# Design review: a minibinder against adenylate kinase

The target was adenylate kinase from Streptococcus thermophilus, the enzyme that interconverts ATP plus AMP and two molecules of ADP.

Target sequence: MNLLIMGLPGAGKGTQAAKIVEEFGVAHISTGDMFRAAMANQTEMGRLAKSFIDKGELVPDEVTNGIVKERLAESDIAEKGFLLDGYPRTIEQAHALDETLKALDIKLDGVINIEVNPESLVERLSGRFICRSCGSTYHKVFNPTKVEGTCDVCGGHEFFQREDDKPETVKRRLDVNIAQGEPIIAHYRELGLVSDIQGNQDIDDVFADVKKAIAAIK

Starting binder, 91 residues: QTYDLDVDANLLKDKDGKRFLQFTVTAFRNKKGEPIYSREEVVEKVRKALEDAALEFGAPTEKQAEKYVKEFRKELEENGLIDVDIVFDLN

The site took in the target's glycine-rich loop (Gly7 to Gly14), a helix running from Thr31 to Met39, a patch around Phe142, and several arginines, including Arg89, Arg124, Arg128 and Arg173. The binder met it with three strands and two helices.

Nothing was measured in a laboratory: the structures were predicted, and each effect was judged by computation. Each mutant was compared with the reference, the best design up to that point.

## The Arg89 region and the glycine-rich loop

E56Q was predicted to weaken binding. In the binder's first helix, Glu56 had formed a salt bridge with target Arg89. Glutamine kept the contacts with target Thr31 and Phe35 but lost that bridge, a plausible cause, although binder Asp6 also lost its hydrogen bonds to target Thr15.

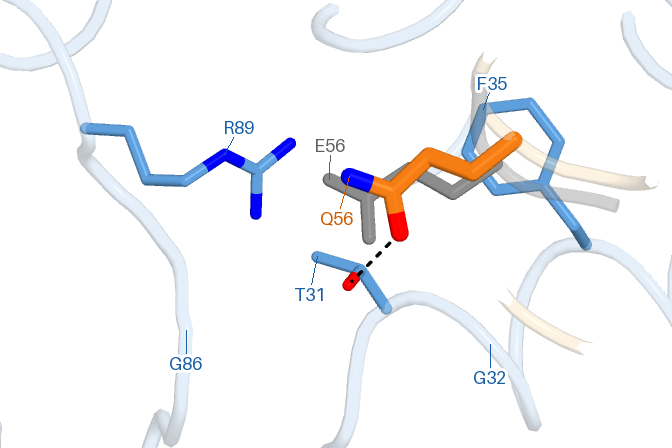
E56Q beside target Thr31, Phe35 and Arg89, with the old side chain gray, the new one orange and target residues blue. In every panel, a dashed line is a polar contact in that particular model; the discussion ignores those that don't recur across predictions.

D4N+T26V+P35V left predicted affinity about the same. On the binder's strands, Asn4 settled against target Ile203, and Val26 lay on target Gly10 as the similarly shaped threonine had. Binder Val35, in a loop, only grazed target Phe142.

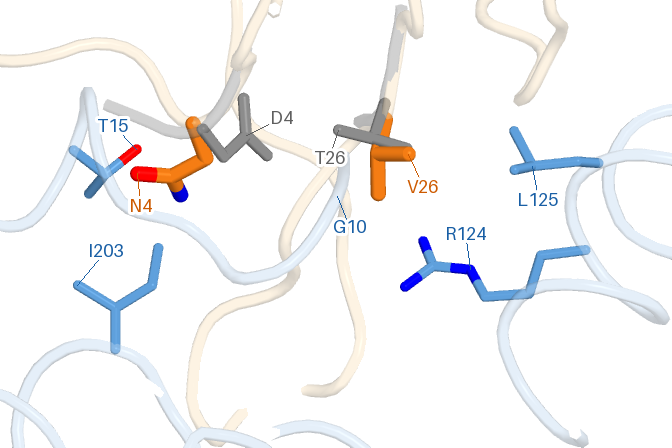
T26V and D4N with target Gly10, Thr15 and Ile203.

F28E+R29K was a poorer predicted binder. On the second strand, binder Phe28 had rested on target Ile203, whereas glutamate turned to target Arg124 and Phe142. Binder Arg29 had lain against Phe142, and lysine found no lasting partner. The new salt bridge to Arg124 may not have repaid the lost packing, but this mutant could not separate the edits.

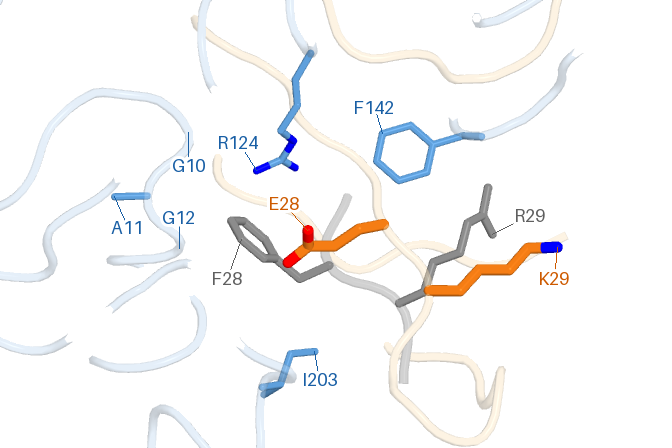
F28E+R29K with target Arg124, Phe142 and Ile203.

The calculation was indifferent to A9Y+F57W+D83Y. Binder Tyr9 added packing against target Arg89. Binder Trp57 reached target Leu58 but lost a backbone hydrogen bond to Val59 next to it, and binder Tyr83 replaced a salt bridge to target Arg124 with a hydrogen bond. The binder also shifted in the site, so gains and losses may have cancelled.

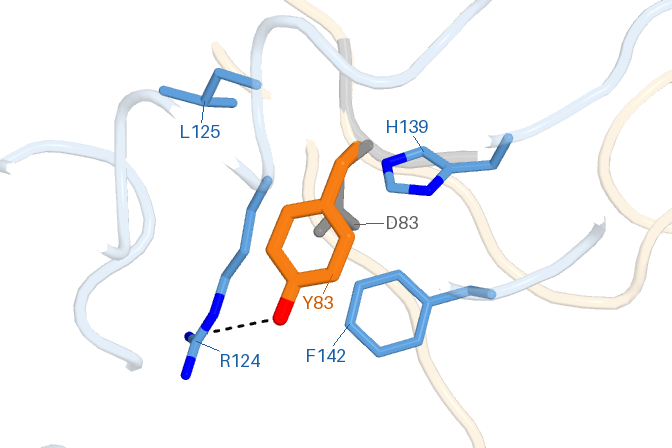
D83Y among target Arg124, Leu125, His139 and Phe142.

F28E+L81R made no appreciable difference to predicted binding. Binder residue 28 left target Ile203 without finding another partner. On the third strand, binder Arg81 leaned on target Phe142, which leucine had only brushed, but brought its positive charge close to target Arg124.

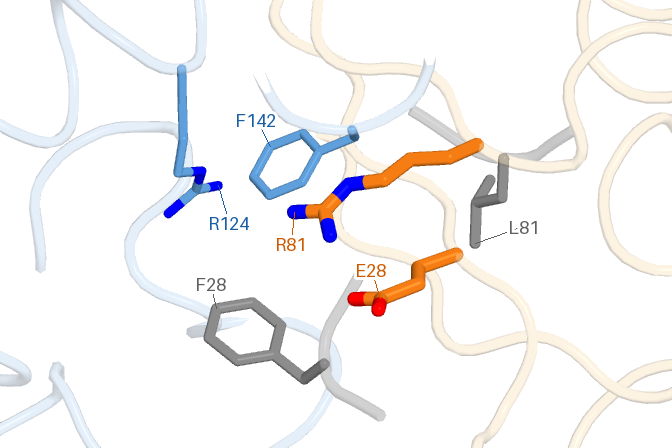
F28E+L81R near target Arg124 and Phe142, with the old binder laid onto the new pose.

With D6N+Q22W+I82D, predicted affinity fell sharply. The mutant could not be placed reliably, so only the old contacts offered clues. Binder Asp6 had hydrogen-bonded to the target backbone from Gly12 to Thr15, the kind of loop whose amide groups cradle an anion, and asparagine removed the charge. Binder Gln22 had bonded to target Asn177, where tryptophan may have been too bulky, and binder Ile82 had given target His139 and Phe142 a nonpolar partner. Any of these changes could have been responsible.

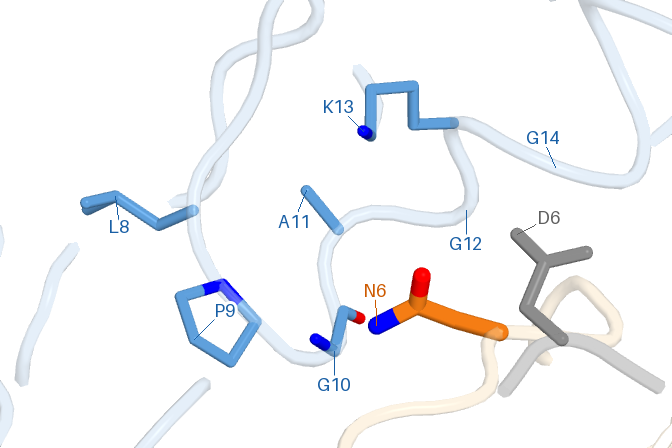
D6N at the target loop from Leu8 to Gly14.

F28E alone was neither favored nor disfavored by the calculation. Binder Glu28 stayed on target Ile203, touched target Thr15 and hydrogen-bonded to the target backbone at Gly12, while binder Asp6 let go of Thr15. The earlier decline with F28E+R29K therefore seemed to depend on R29K, alone or in combination.

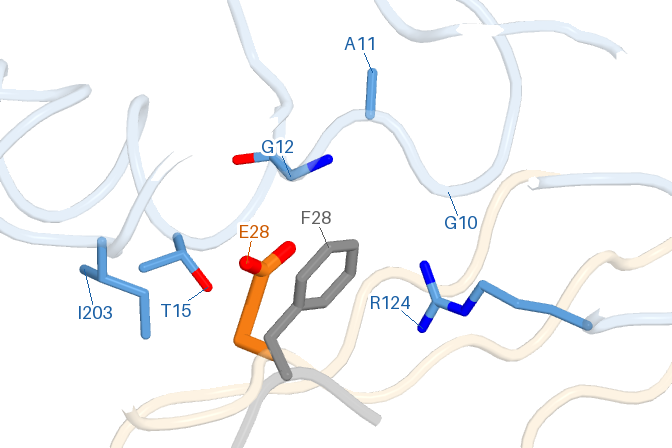
F28E with target Gly12, Thr15 and Ile203.

A9Y alone was predicted to strengthen binding, and it became the reference. This first-strand residue kept its backbone hydrogen bond to target Arg89 and now packed against the arginine too, with no other contact gained or lost. An aromatic ring offers arginine a broad face that alanine lacks, which probably explained the gain. F57W, D83Y or both had apparently masked it earlier.

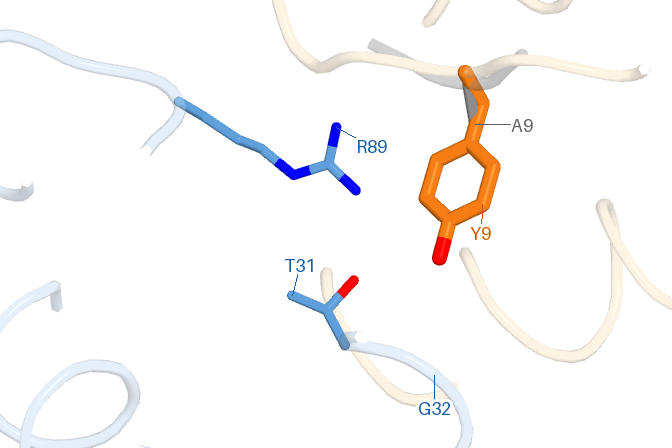
A9Y with target Thr31, Gly32 and Arg89.

## The third strand and the Phe142 patch

E56Q+I82V+D83A, made on the Tyr9 reference, left predicted affinity essentially unchanged. Binder Gln56 lost the bridge to target Arg89 but gained a backbone hydrogen bond with target Val59. Binder Val82 fell short of target His139, and binder Ala83 gave up the bridge to target Arg124. New hydrogen bonds near the binder's N-terminus may have compensated.

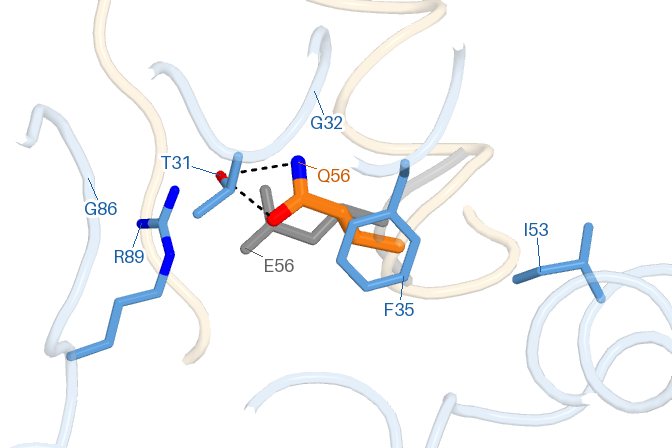
E56Q with target Thr31, Phe35, Ile53 and Arg89.

L81K+D83N was disfavored by the calculation. Binder Lys81 lay near target Arg128 and Arg162, while binder Asn83 kept its contact with target Phe142 but lost the salt bridge to target Arg124. Both edits made the strand more positive against an arginine-rich surface, a likely cost that could not be assigned to either alone.

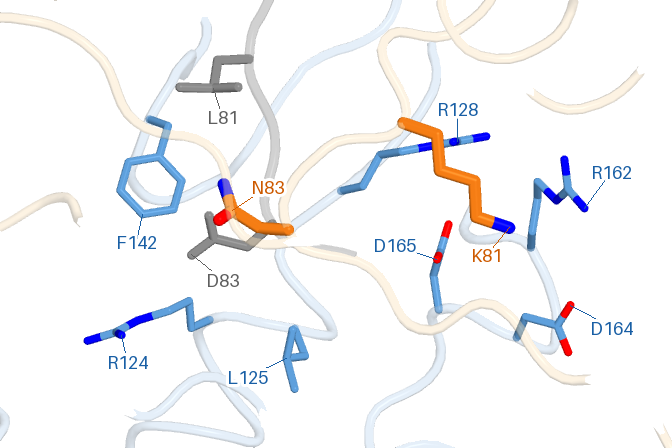
L81K+D83N with target Arg124, Arg128, Phe142 and Arg162.

L81R alone was predicted to bind about as well as the reference. Binder Arg81 also approached target Arg128 and Arg162, but it formed a salt bridge with target Asp165, which may have offset the repulsion. A positive charge at this position was evidently tolerable by itself.

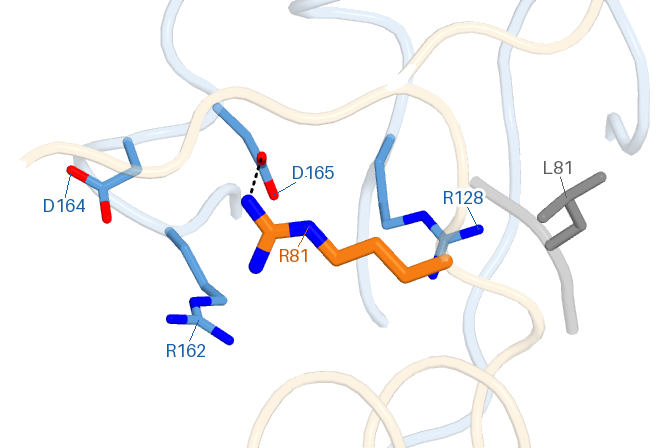
L81R near target Arg128, Arg162 and Asp165, with the old binder superimposed on the new pose.

## The surfaces around Ile203 and Arg173

F28E+V87A was a better predicted binder, and both edits joined A9Y in the reference. Binder Glu28 stayed against target Ile203 while trading target Gly12 for Thr15. Binder Ala87 drew back from target Arg173, and its neighbors gained contacts: binder Asp85 with target Leu125 and Arg173, and binder Ile86 with target Asp164. A smaller side chain may have let the third strand settle closer. The earlier neutral result for F28E fitted that reading, but it came from a different background, and V87A was never tested alone.

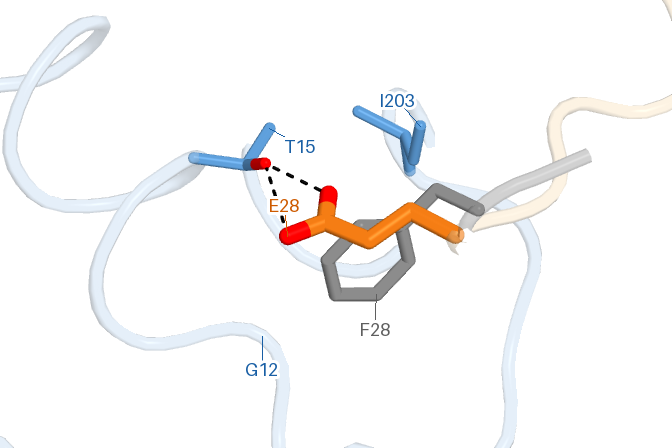
F28E beside target Gly12, Thr15 and Ile203.

Predicted affinity held steady with R29K+K31N+V84W. Binder Lys29 lost target Phe142 but kept a backbone hydrogen bond with target Ile203. The starting design had lacked that bond, which may be why lysine was tolerated here. Binder Asn31 hydrogen-bonded to target Asp202 but could not keep the salt bridge to target Asp205, and binder Trp84 lay on target Arg128 as valine had.

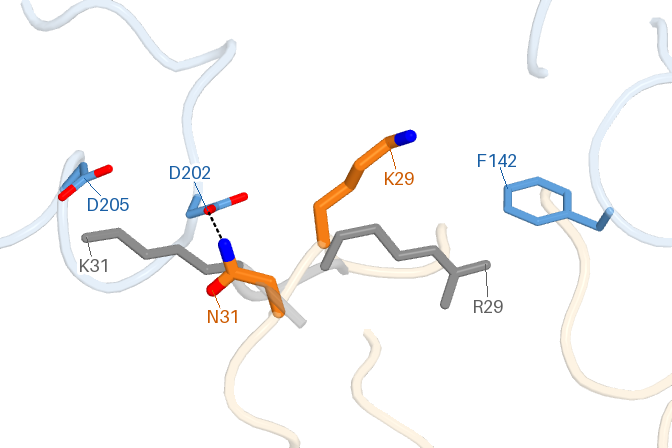
R29K and K31N with target Phe142, Asp202 and Asp205.

F20Y+E34P+L81R was predicted to boost binding slightly, and all three edits were carried forward. Binder Tyr20 rested on target Arg173 like the phenylalanine before it, and binder Pro34 just reached target Asp204. Binder Arg81 packed against target Phe142, near the like charge of target Arg124. Proline may have stiffened its loop, but the contacts did not clearly explain the small gain.

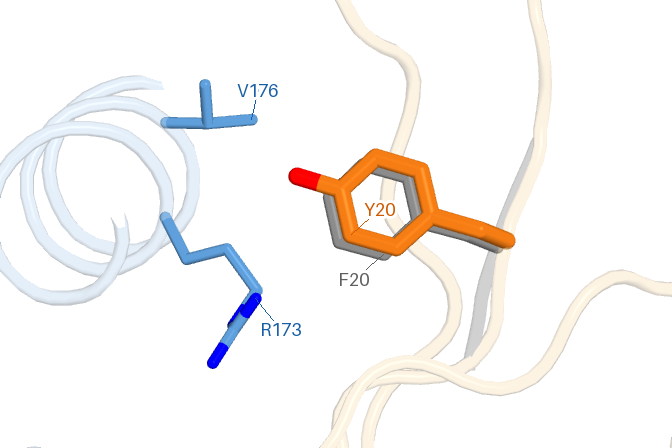
F20Y with target Arg173 and Val176.

## The binder's helices and the adjoining strands

E56Q+D83A+I86T was level with the new reference in predicted binding. Binder Gln56 and Ala83 lost their salt bridges to target Arg89 and Arg124, respectively, but retained some packing, and binder Thr86 stayed at the margin. The contacts did not explain why this cost so little. Both mutants that tolerated E56Q also carried Tyr9 and Ala83, so the value of that charge may have depended on context.

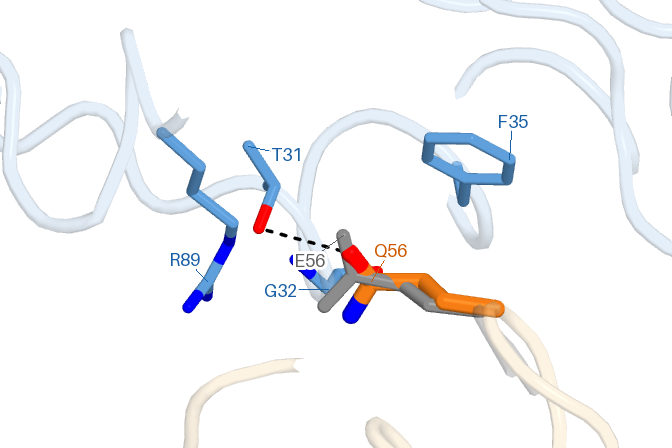
E56Q with target Thr31, Gly32, Phe35 and Arg89.

L12M+N79Y+I86H was predicted to diminish binding. Binder Met12 added contact with target Gln180, and binder His86 hydrogen-bonded to target Asp164. In the second helix, however, binder Tyr79 lost asparagine's hydrogen bonds to the side chains of target Thr137 and Asn143, and the backbone of binder Leu11 lost its bond to Gln180. These polar losses may have outweighed the gains, though no edit was isolated.

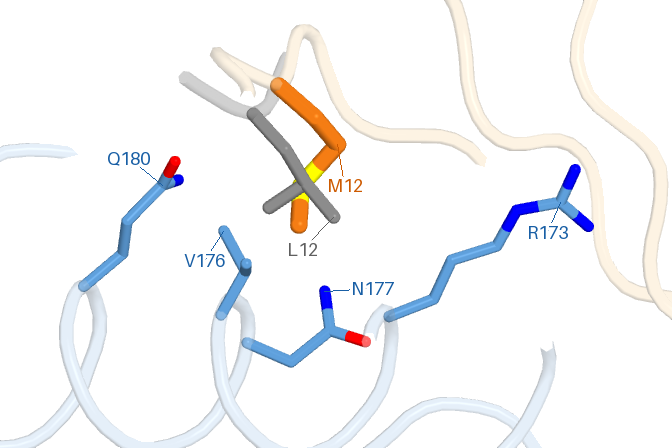
L12M with target Val176, Asn177 and Gln180.

T26Q+L55T neither raised nor lowered predicted affinity to any clear degree. Binder Gln26 moved from target Arg124 to target Gly10 and Leu125. The shorter binder Thr55 gave up most of leucine's packing against target Phe35, Arg36 and Met39. Either that packing mattered little or the other edit made up for it.

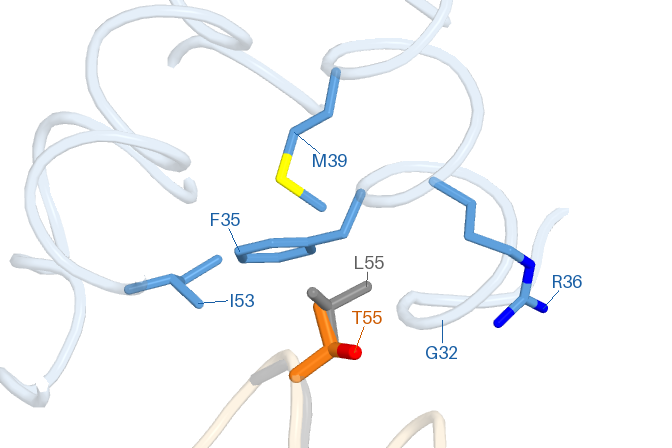
L55T with target Phe35, Arg36, Met39 and Ile53.

## The whole interface

The best design was A9Y+F20Y+F28E+E34P+L81R+V87A. It was a far better predicted binder than the start, and its interface was modelled with confidence.

Final sequence: QTYDLDVDYNLLKDKDGKRYLQFTVTAERNKKGPPIYSREEVVEKVRKALEDAALEFGAPTEKQAEKYVKEFRKELEENGRIDVDIAFDLN

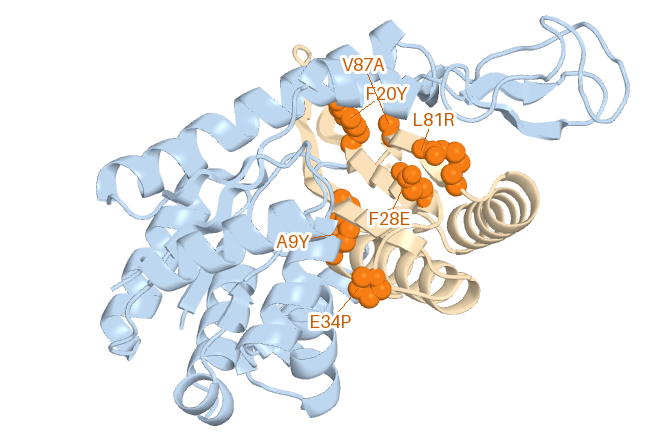
The final complex, with the target pale blue, the binder pale orange and the side chains that differ from the start as orange spheres.

The predictions favored a binder that met the target's arginines with aromatic rings and carboxylates. The clearest evidence was for tyrosine at binder position 9 against target Arg89, the only gain traced to a single edit. Binder Asp52, Glu56, Glu75, Asp83 and Asp85 paired with target Arg36, Arg89, Arg128, Arg124 and Arg173, respectively. Not every bridge was essential: glutamate was the safer choice at 56, but both it and Asp83 could be replaced in some combinations.

The favored designs also kept binder Asp6 in the target's glycine-rich loop and binder Asp8 beside target Lys13. They retained binder Gln22 and Asn79, amides able to hydrogen-bond with target Asn177 and Thr137, respectively, and a nonpolar residue at binder position 82. A small residue at binder position 87 was favored together with Glu28, while binder Tyr20, Pro34 and Arg81 helped slightly as a group.

Above all, the predictions argued against neutralizing binder Asp6 while enlarging residue 22 and charging residue 82. They also disfavored E56Q alone and F28E+R29K in the starting design, adding a positive charge at 81 while removing the negative one at 83, and the combination that put tyrosine in place of binder Asn79.